Biochemist: The target is a DUF4176 domain-containing protein from Staphylococcaceae: METIGSIIYLKEGSQKLMIINRGPIVEIENQKYMFDYSACKYPIGVVEDEIYYFNEENIDSVIFKGYSDQDEVRFQELFENMKQNLDSEIQRGEVTQQ

The starting antibody Fv, numbered sequentially along each chain, is: VH: QVQLQESGPGLVKPSETLSLTCTVSGFSLRFSPAHWVRQAPGKGLEWLGVINQLRTTTYNTPFTSRLTISVDTSKNQFSLKLSSVTAADTAVYYCARQTPVEDPHWGQGTLVTVSS VL: EIVLTQSPDFQSVTPKEKVTITCRASQSIFEELHWYQQKPDQSPKLLIKHASHLVSGIPSRFSGSGSGTDFTLTINSLEAEDAATYYCQQVLSSPKTFGQGTKLEIK

Predicted structure:
């Protein structure tokens, strides 16, 4: 799992993104969805609530790995446990369908 | 293949409401922003507004009182309504999609004429 | 609102020549500018994204440069099929405004 502050490209994307959240949950039409990540445009940051939601499989490359210490290690352990016990009414979000 | 197709009446009377639908295939509107753009005959492109995946709308300033953009996810369609139209609203109307994953894709456009 | 001013409004050009079109933003938009080509009776076609990134399938004679407020689209060795109207669009913030357009014609 990538850290907050990591700079990435999405598959077939040319926009650098900076990861700002892990496990964001959004509600769309009364249905809750969880994505692996949310990010903003790098280096601009969040402008007018333009936040991008995606999953691990959507990442093409990691250009810069964000800061990580023991708090990050603990977060990732707790996060994996939370994912295994996720409320059944929360679905996995999907970025793109073909 | 991503496709967008505008549809609606080509002729609208002044003071009435212009109503258009964009039917989308090859992607889901549930997770994608959708835009409307227009072009009056012989004029440049004019951005009208957007509806994002969270259903937040943002409209260009001249249109904030007259424009409504909405989504029907079950039909994979989004819509434009422009109230109180005049001859100045005669234009080709385009729907478009823009994401960080794919390049923008535009519909072919539909001409709407405002005339008695 | 961010205003984009293109220059020139119109240019008559000879094939094989280098053509330069500029777009100036009323405030910094970093690199958040797209360039479109529009031929008569057609939808706009994306050429350049994020100031300098050439879209796949666009001929390499097209290039973009600039950041902040001043941006340039260059056509290096104009072809007859490049006769069209060109628009810049800022994509930093809504309303995502377009420039007024630059029409290129072949002499």
């Amino acid at each position: 799992m990538e850290t907050i502050g990591s700079i990435i490209y999405l598959k077939e994307g040319s926009q650098k993104l900076m990861i700002i959240n892990r496990g964001p949950i959004v509600e769309i039409e009364n249905q809750k969805y969880m994505f692996d990540y949310s990010a903003c445009k790098y280096p601009i940051g969040v402008v007018e609530d333009e936040i991008y939601y995606f999953n691990e499989e959507n990442i093409d490359s990691v250009i810069f790995k964000g800061y990580s210490d023991q708090d990050e290690v603990r977060f990732q352990e707790l996060f994996e446990n939370m994912k295994q016990n996720l409320d059944s009414e929360i679905q996995r979000g999907e970025v793109t369908q073909q | 293949q991503v496709q967008l197709q505008e549809s609606g009446p080509g002729l609208v009377k002044p003071s009435e409401t212009l109503s258009l639908t964009c039917t989308v295939s090859g992607f889901s509107l549930r997770f994608s922003p959708a835009h409307w753009v227009r072009q009056a005959p012989g004029k440049g492109l004019e951005w009208l507004g957007v509806i994002n995946q969270l259903r937040t709308t943002t409209y260009n300033t001249p249109f904030t009182s007259r424009l409504t953009i909405s989504v029907d996810t079950s039909k994979n369609q989004f819509s434009l309504k422009l109230s109180s139209v005049t001859a100045a609203d005669t234009a080709v109307y385009y729907c478009a999609r823009q994401t960080p994953v794919e390049d923008p894709h535009w519909g072919q456009g539909t001409l709407v004429t405002v005339s008695s | 609102e961010i205003v984009l001013t293109q220059s020139p409004d119109f240019q008559s050009v000879t094939p094989k020549e280098k053509v330069t079109i500029t777009c100036r933003a009323s405030q910094s938009i970093f690199e958040e500018l797209h360039w479109y080509q529009q031929k008569p009776d057609q939808s706009p076609k994306l050429l350049i994204k994020h100031a300098s990134h050439l879209v796949s399938g666009i001929p390499s004679r097209f290039s973009g440069s600039g950041s902040g407020t001043d941006f340039t689209l260059t056509i290096n060795s104009l072809e007859a099929e490049d006769a069209a109207t060109y628009y810049c669009q800022q994509v930093l913030s809504s309303p995502k405004t377009f420039g007024q357009g630059t029409k290129l014609e072949i002499k």

Structural biologist: However plausible they sound, all the structures and binding effects here are computed, not measured.

Biochemist: How would binding shift if the antibody took on light-chain S94H?

Structural biologist: It would probably not shift. In CDR-L3, histidine keeps serine's backbone hydrogen bond to target E48 and adds a hydrogen bond to target E50. That brings no apparent benefit, so the starting sequence remains the working design.

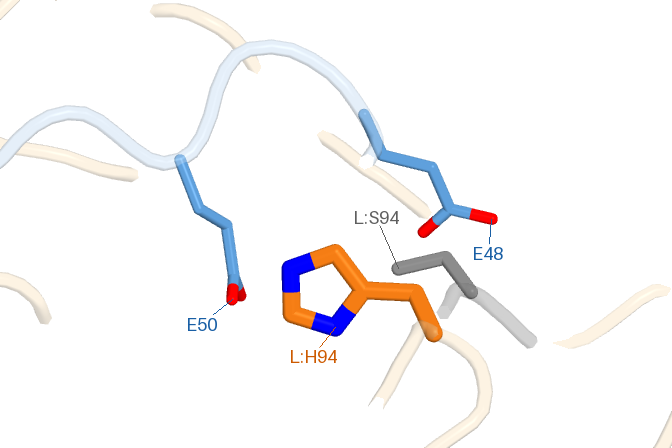
Light-chain S94H is shown with the old side chain gray, the new one orange, and target E48 and E50 blue. Dashes in these pictures mark polar contacts in a single prediction; some don't hold up in repeat predictions, and the text doesn't count them.

Biochemist: If heavy-chain Q53Y went in, would the complex be more or less stable?

Structural biologist: Less stable, by prediction. This CDR-H2 glutamine only grazes target I28 and Y53. The tyrosine cannot be placed reliably, so the contacts leave the loss unexplained. Glutamine stays.

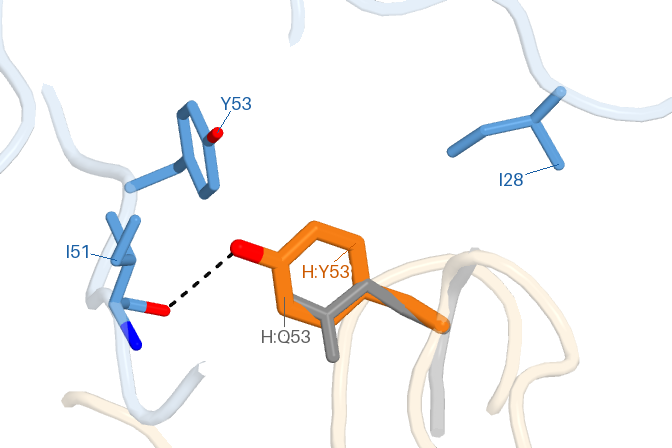
Heavy-chain Q53Y is shown with target I28, I51 and Y53.

Biochemist: Is light-chain E32Q tolerated without loss of affinity?

Structural biologist: Yes, and predicted affinity even improves. The CDR-L1 glutamate forms a salt bridge with target K41 and rests against target I44. Glutamine keeps that packing and hydrogen-bonds to target Q15 and K41. An amide can donate as well as accept hydrogen bonds and costs less to bury than a charge, which may explain the gain. This mutant becomes the working design.

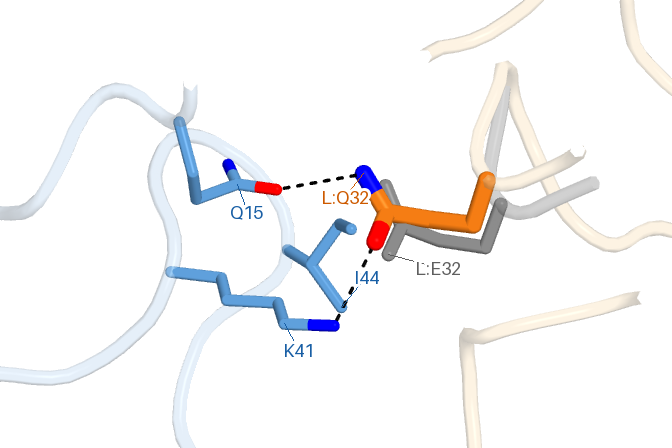
Light-chain E32Q is shown with target Q15, K41 and I44.

Biochemist: Tighter or looser binding after heavy-chain L54N?

Structural biologist: Neither, really, in the model. This CDR-H2 position trades contact with target V26 for target Y53. Nearby, heavy-chain Q53 gains a hydrogen bond to the backbone of target Y53, while heavy-chain R55 loses its salt bridge to target E29. These and other shifts may cancel, and leucine stays.

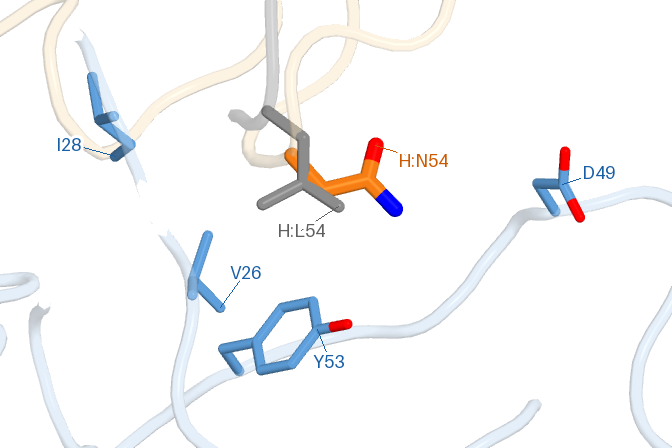
Heavy-chain L54N is shown with target V26, I28, D49 and Y53.

Biochemist: Do heavy-chain S28Q and E102A together reduce binding?

Structural biologist: No, predicted binding holds. In CDR-H1, serine lies against target Q97, whereas glutamine finds no lasting partner. In CDR-H3, alanine removes a negative charge close to target E12 and only brushes that residue. Relief of repulsion could offset the lost contact, but neither mutation is seen alone. Neither is kept.

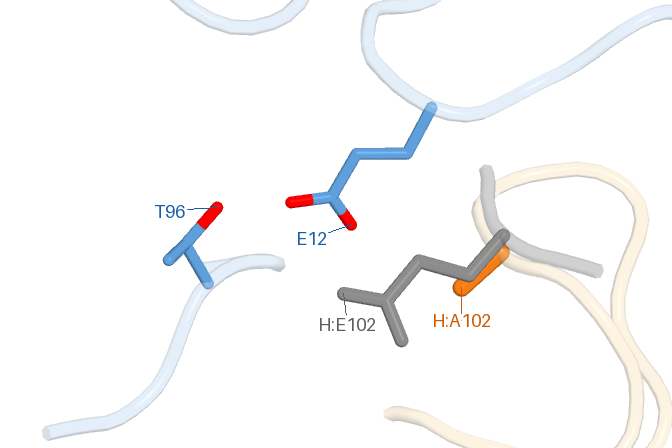
Heavy-chain E102A is shown with target E12 and T96.

Biochemist: How would binding change with heavy-chain R30I?

Structural biologist: It would probably stay level. Like arginine, isoleucine at this CDR-H1 position leans on target Y33, and it also reaches target I28. Elsewhere, heavy-chain V101 loses a backbone hydrogen bond with target G13, while heavy-chain E102 no longer sits near the like charge of target E12. Arginine stays.

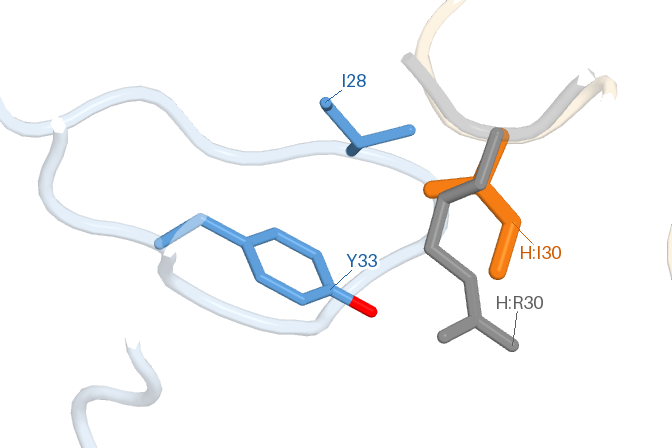
Heavy-chain R30I is shown with target I28 and Y33.

Biochemist: With heavy-chain Q53L and light-chain Q32S, would the complex be more or less stable?

Structural biologist: Far less stable, the prediction says. The leucine settles against target Y53, but the serine gives up glutamine's hydrogen bonds to target Q15 and K41 and scarcely reaches target I44. The backbone bond between heavy-chain V101 and target G13 also goes. Serine may simply be too short, though the blame cannot be divided between the mutations. Both are dropped.

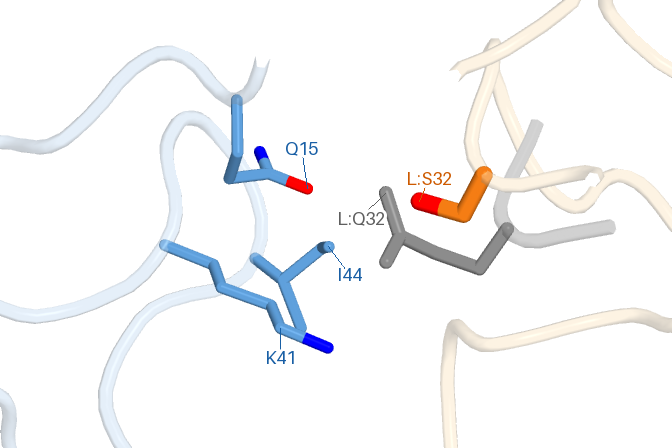
Light-chain Q32S is shown with target Q15, K41 and I44.

Biochemist: Is heavy-chain R30K tolerated without loss of affinity?

Structural biologist: Yes, with computed affinity about unchanged. Lysine keeps the packing against target Y33 and adds a hydrogen bond to it, while light-chain H50 loses contact with target S14. Arginine, isoleucine and lysine all offer that tyrosine a hydrocarbon surface, which may be all it needs. The working design stands.

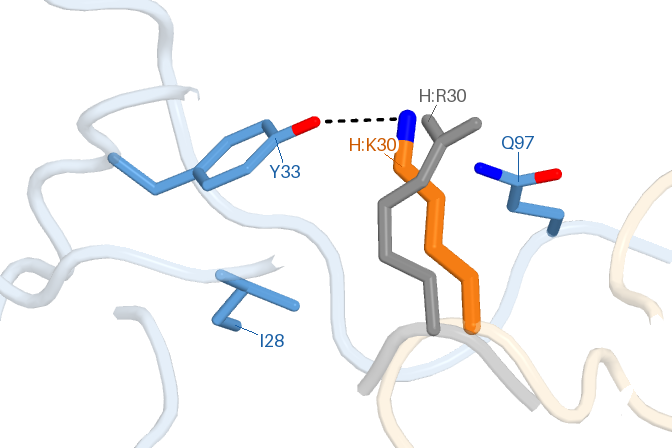
Heavy-chain R30K is shown with target I28, Y33 and Q97.

Biochemist: Tighter or looser after heavy-chain G26A with light-chain V91I?

Structural biologist: Tighter, as modelled. The CDR-H1 alanine skims target Q98 where glycine skims target Q97. In CDR-L3, isoleucine keeps valine's backbone hydrogen bond to target K41. Heavy-chain S28 gains contact with target T96, but these small differences do not clearly explain the gain, and neither mutation can take the credit alone. Both join the working design.

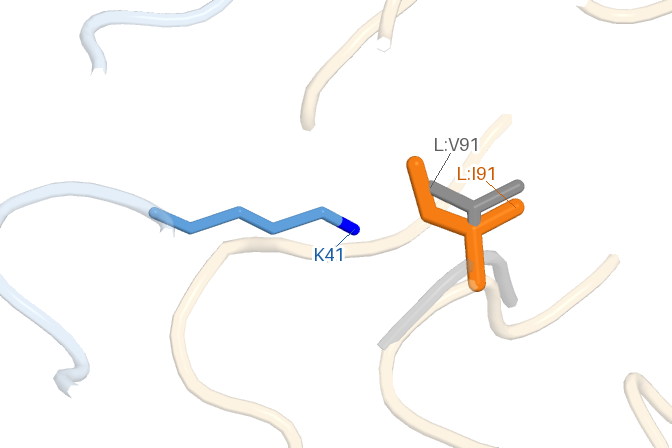
Light-chain V91I is shown with target K41.

Biochemist: Does light-chain Q32H reduce binding?

Structural biologist: Yes, it reduces predicted binding sharply. Histidine still hydrogen-bonds to target Q15 and lies against target K41, but it loses the hydrogen bond to that lysine and the packing on target I44. New contacts elsewhere, including heavy-chain V101 with target L10, do not compensate. A rigid ring probably cannot match the geometry of the flexible glutamine, which stays.

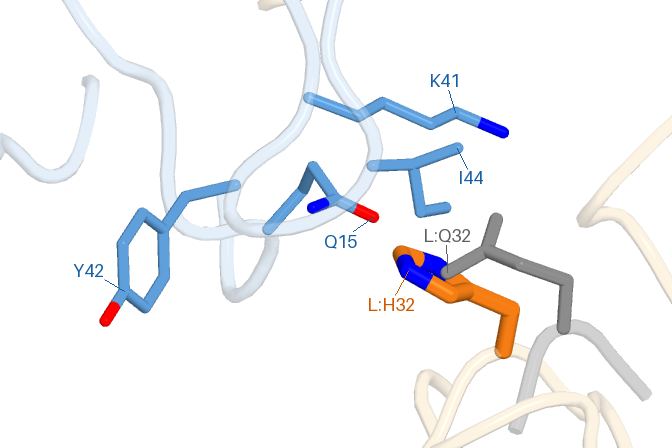
Light-chain Q32H is shown with target Q15, K41, Y42 and I44.

Biochemist: How would binding shift if the antibody took on heavy-chain F27T and F31H?

Structural biologist: It would probably not move. Both lie in CDR-H1. Threonine exchanges packing on target T96 for a hydrogen bond to target Q98. Histidine preserves phenylalanine's contacts with target I28, Y33, F35 and G93, and hydrogen-bonds to the backbone of target E94, so another flat ring seems to fit here. Heavy-chain R55 loses its salt bridge with target E29. Neither mutation is carried forward.

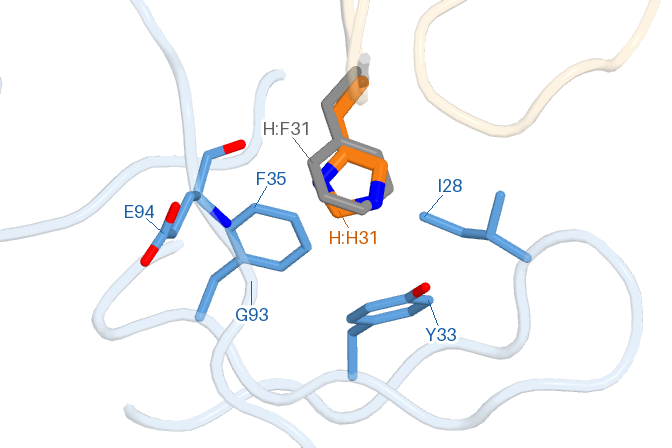
Heavy-chain F31H is shown with target I28, Y33, F35, G93 and E94.

Biochemist: If heavy-chain F31V went in, would the complex be more or less stable?

Structural biologist: It is expected to be less stable. Phenylalanine spans target I28, Y33, F35, G93 and E94, while valine reaches only target F35. Heavy-chain L54 also loses target I28, although some contacts form elsewhere. Valine is hydrophobic but apparently too small to cover this patch, so phenylalanine stays.

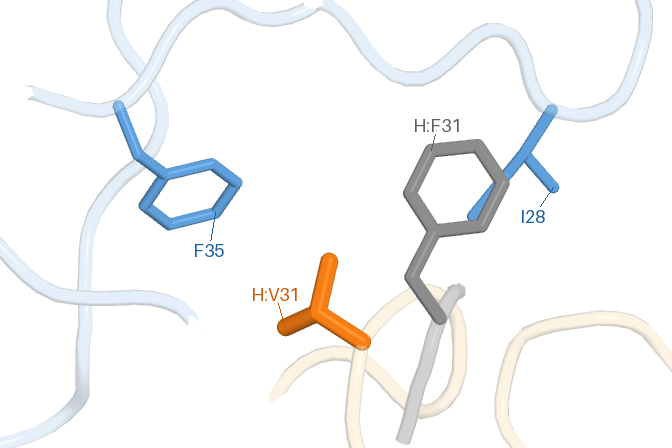
Heavy-chain F31V is shown with target I28 and F35, with the old binder laid onto the new pose.

Biochemist: Is heavy-chain P33W tolerated without loss of affinity?

Structural biologist: Yes, and modelled affinity actually rises. This CDR-H1 proline has no consistent contact with the target, and tryptophan only grazes target I51. Around it, however, heavy-chain Q53 gains a hydrogen bond to the backbone of target I51, heavy-chain F27 meets target Q98, and heavy-chain V101 meets target L10, while heavy-chain S28 leaves target T96. The benefit may be indirect, with the new residue repositioning neighbouring loops. It enters the working design.

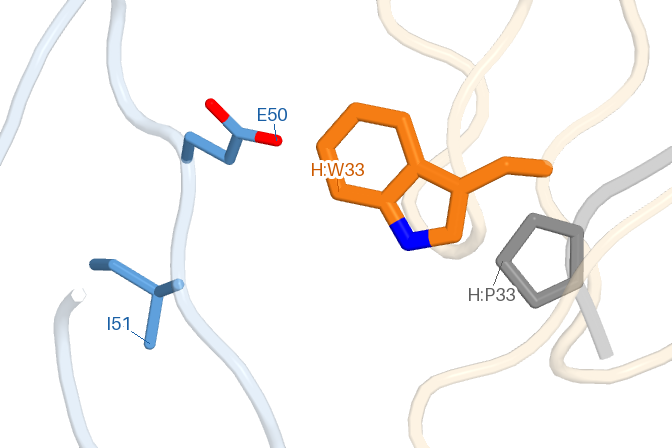
Heavy-chain P33W is shown with target E50 and I51.

Biochemist: Tighter or looser binding after light-chain S94R?

Structural biologist: Neither, according to the prediction. Serine hydrogen-bonds to target E48, and arginine makes a backbone hydrogen bond to that residue and lies along it. No salt bridge appears despite the opposite charges, and heavy-chain L54 loses contact with target Y53. Serine stays.

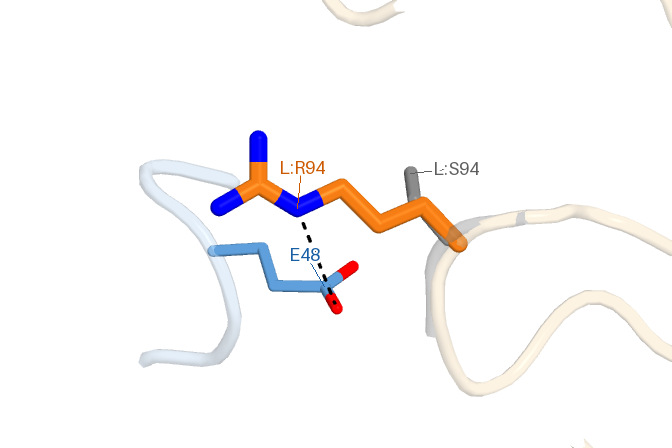
Light-chain S94R is shown with target E48.

Biochemist: Does heavy-chain F31R reduce binding?

Structural biologist: Yes, the computed loss is large. Arginine retains target F35, G93 and E94, adds target V95 and hydrogen-bonds to the backbone of target E94, but it abandons target I28 and Y33. Heavy-chain Q53 also loses its bond to target I51. A flexible, charged chain probably suits this hydrophobic patch poorly, and the mutation is dropped.

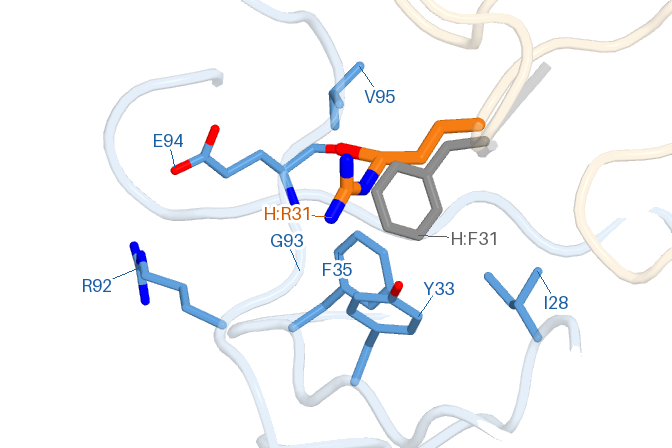
Heavy-chain F31R is shown with target I28, Y33, F35, R92, G93, E94 and V95.

Biochemist: Which design comes out best overall?

Structural biologist: The one carrying heavy-chain G26A and P33W with light-chain E32Q and V91I. It is predicted to bind far better than the start, with moderate confidence in the modelled interface. Its sequence is: VH: QVQLQESGPGLVKPSETLSLTCTVSAFSLRFSWAHWVRQAPGKGLEWLGVINQLRTTTYNTPFTSRLTISVDTSKNQFSLKLSSVTAADTAVYYCARQTPVEDPHWGQGTLVTVSS VL: EIVLTQSPDFQSVTPKEKVTITCRASQSIFEQLHWYQQKPDQSPKLLIKHASHLVSGIPSRFSGSGSGTDFTLTINSLEAEDAATYYCQQILSSPKTFGQGTKLEIK

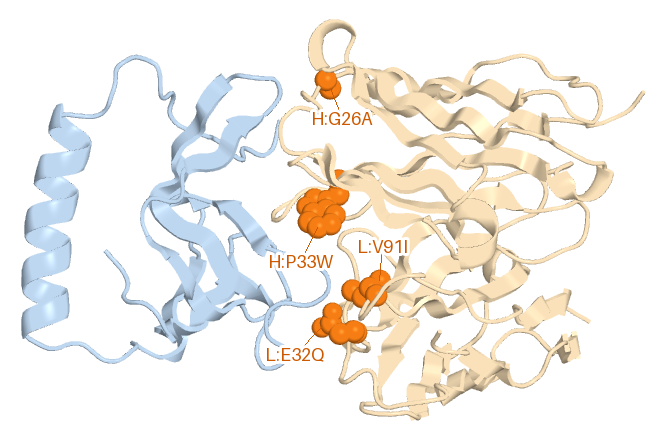
The whole final complex is shown with the target pale blue, the binder pale orange, and the side chains that differ from the start as orange spheres.

Biochemist: What does this target want from a binder?

Structural biologist: The predictions favor glutamine at light-chain 32, a neutral side chain long enough to hydrogen-bond to target Q15 and K41 while resting on target I44. They also favor a flat ring at heavy-chain 31 covering target I28, Y33 and F35: phenylalanine, or perhaps histidine, which is seen only alongside another mutation. Tryptophan is preferred to proline at heavy-chain 33, with heavy-chain Q53 bonding to the target backbone, and heavy-chain A26 and light-chain I91 are favored as a pair.

Heavy-chain 30 and 54 and light-chain 94 look more permissive, and an added hydrogen bond does not by itself promise tighter predicted binding. The predictions argue against valine or arginine at heavy-chain 31, tyrosine at heavy-chain 53, and glutamate, histidine or probably serine at light-chain 32.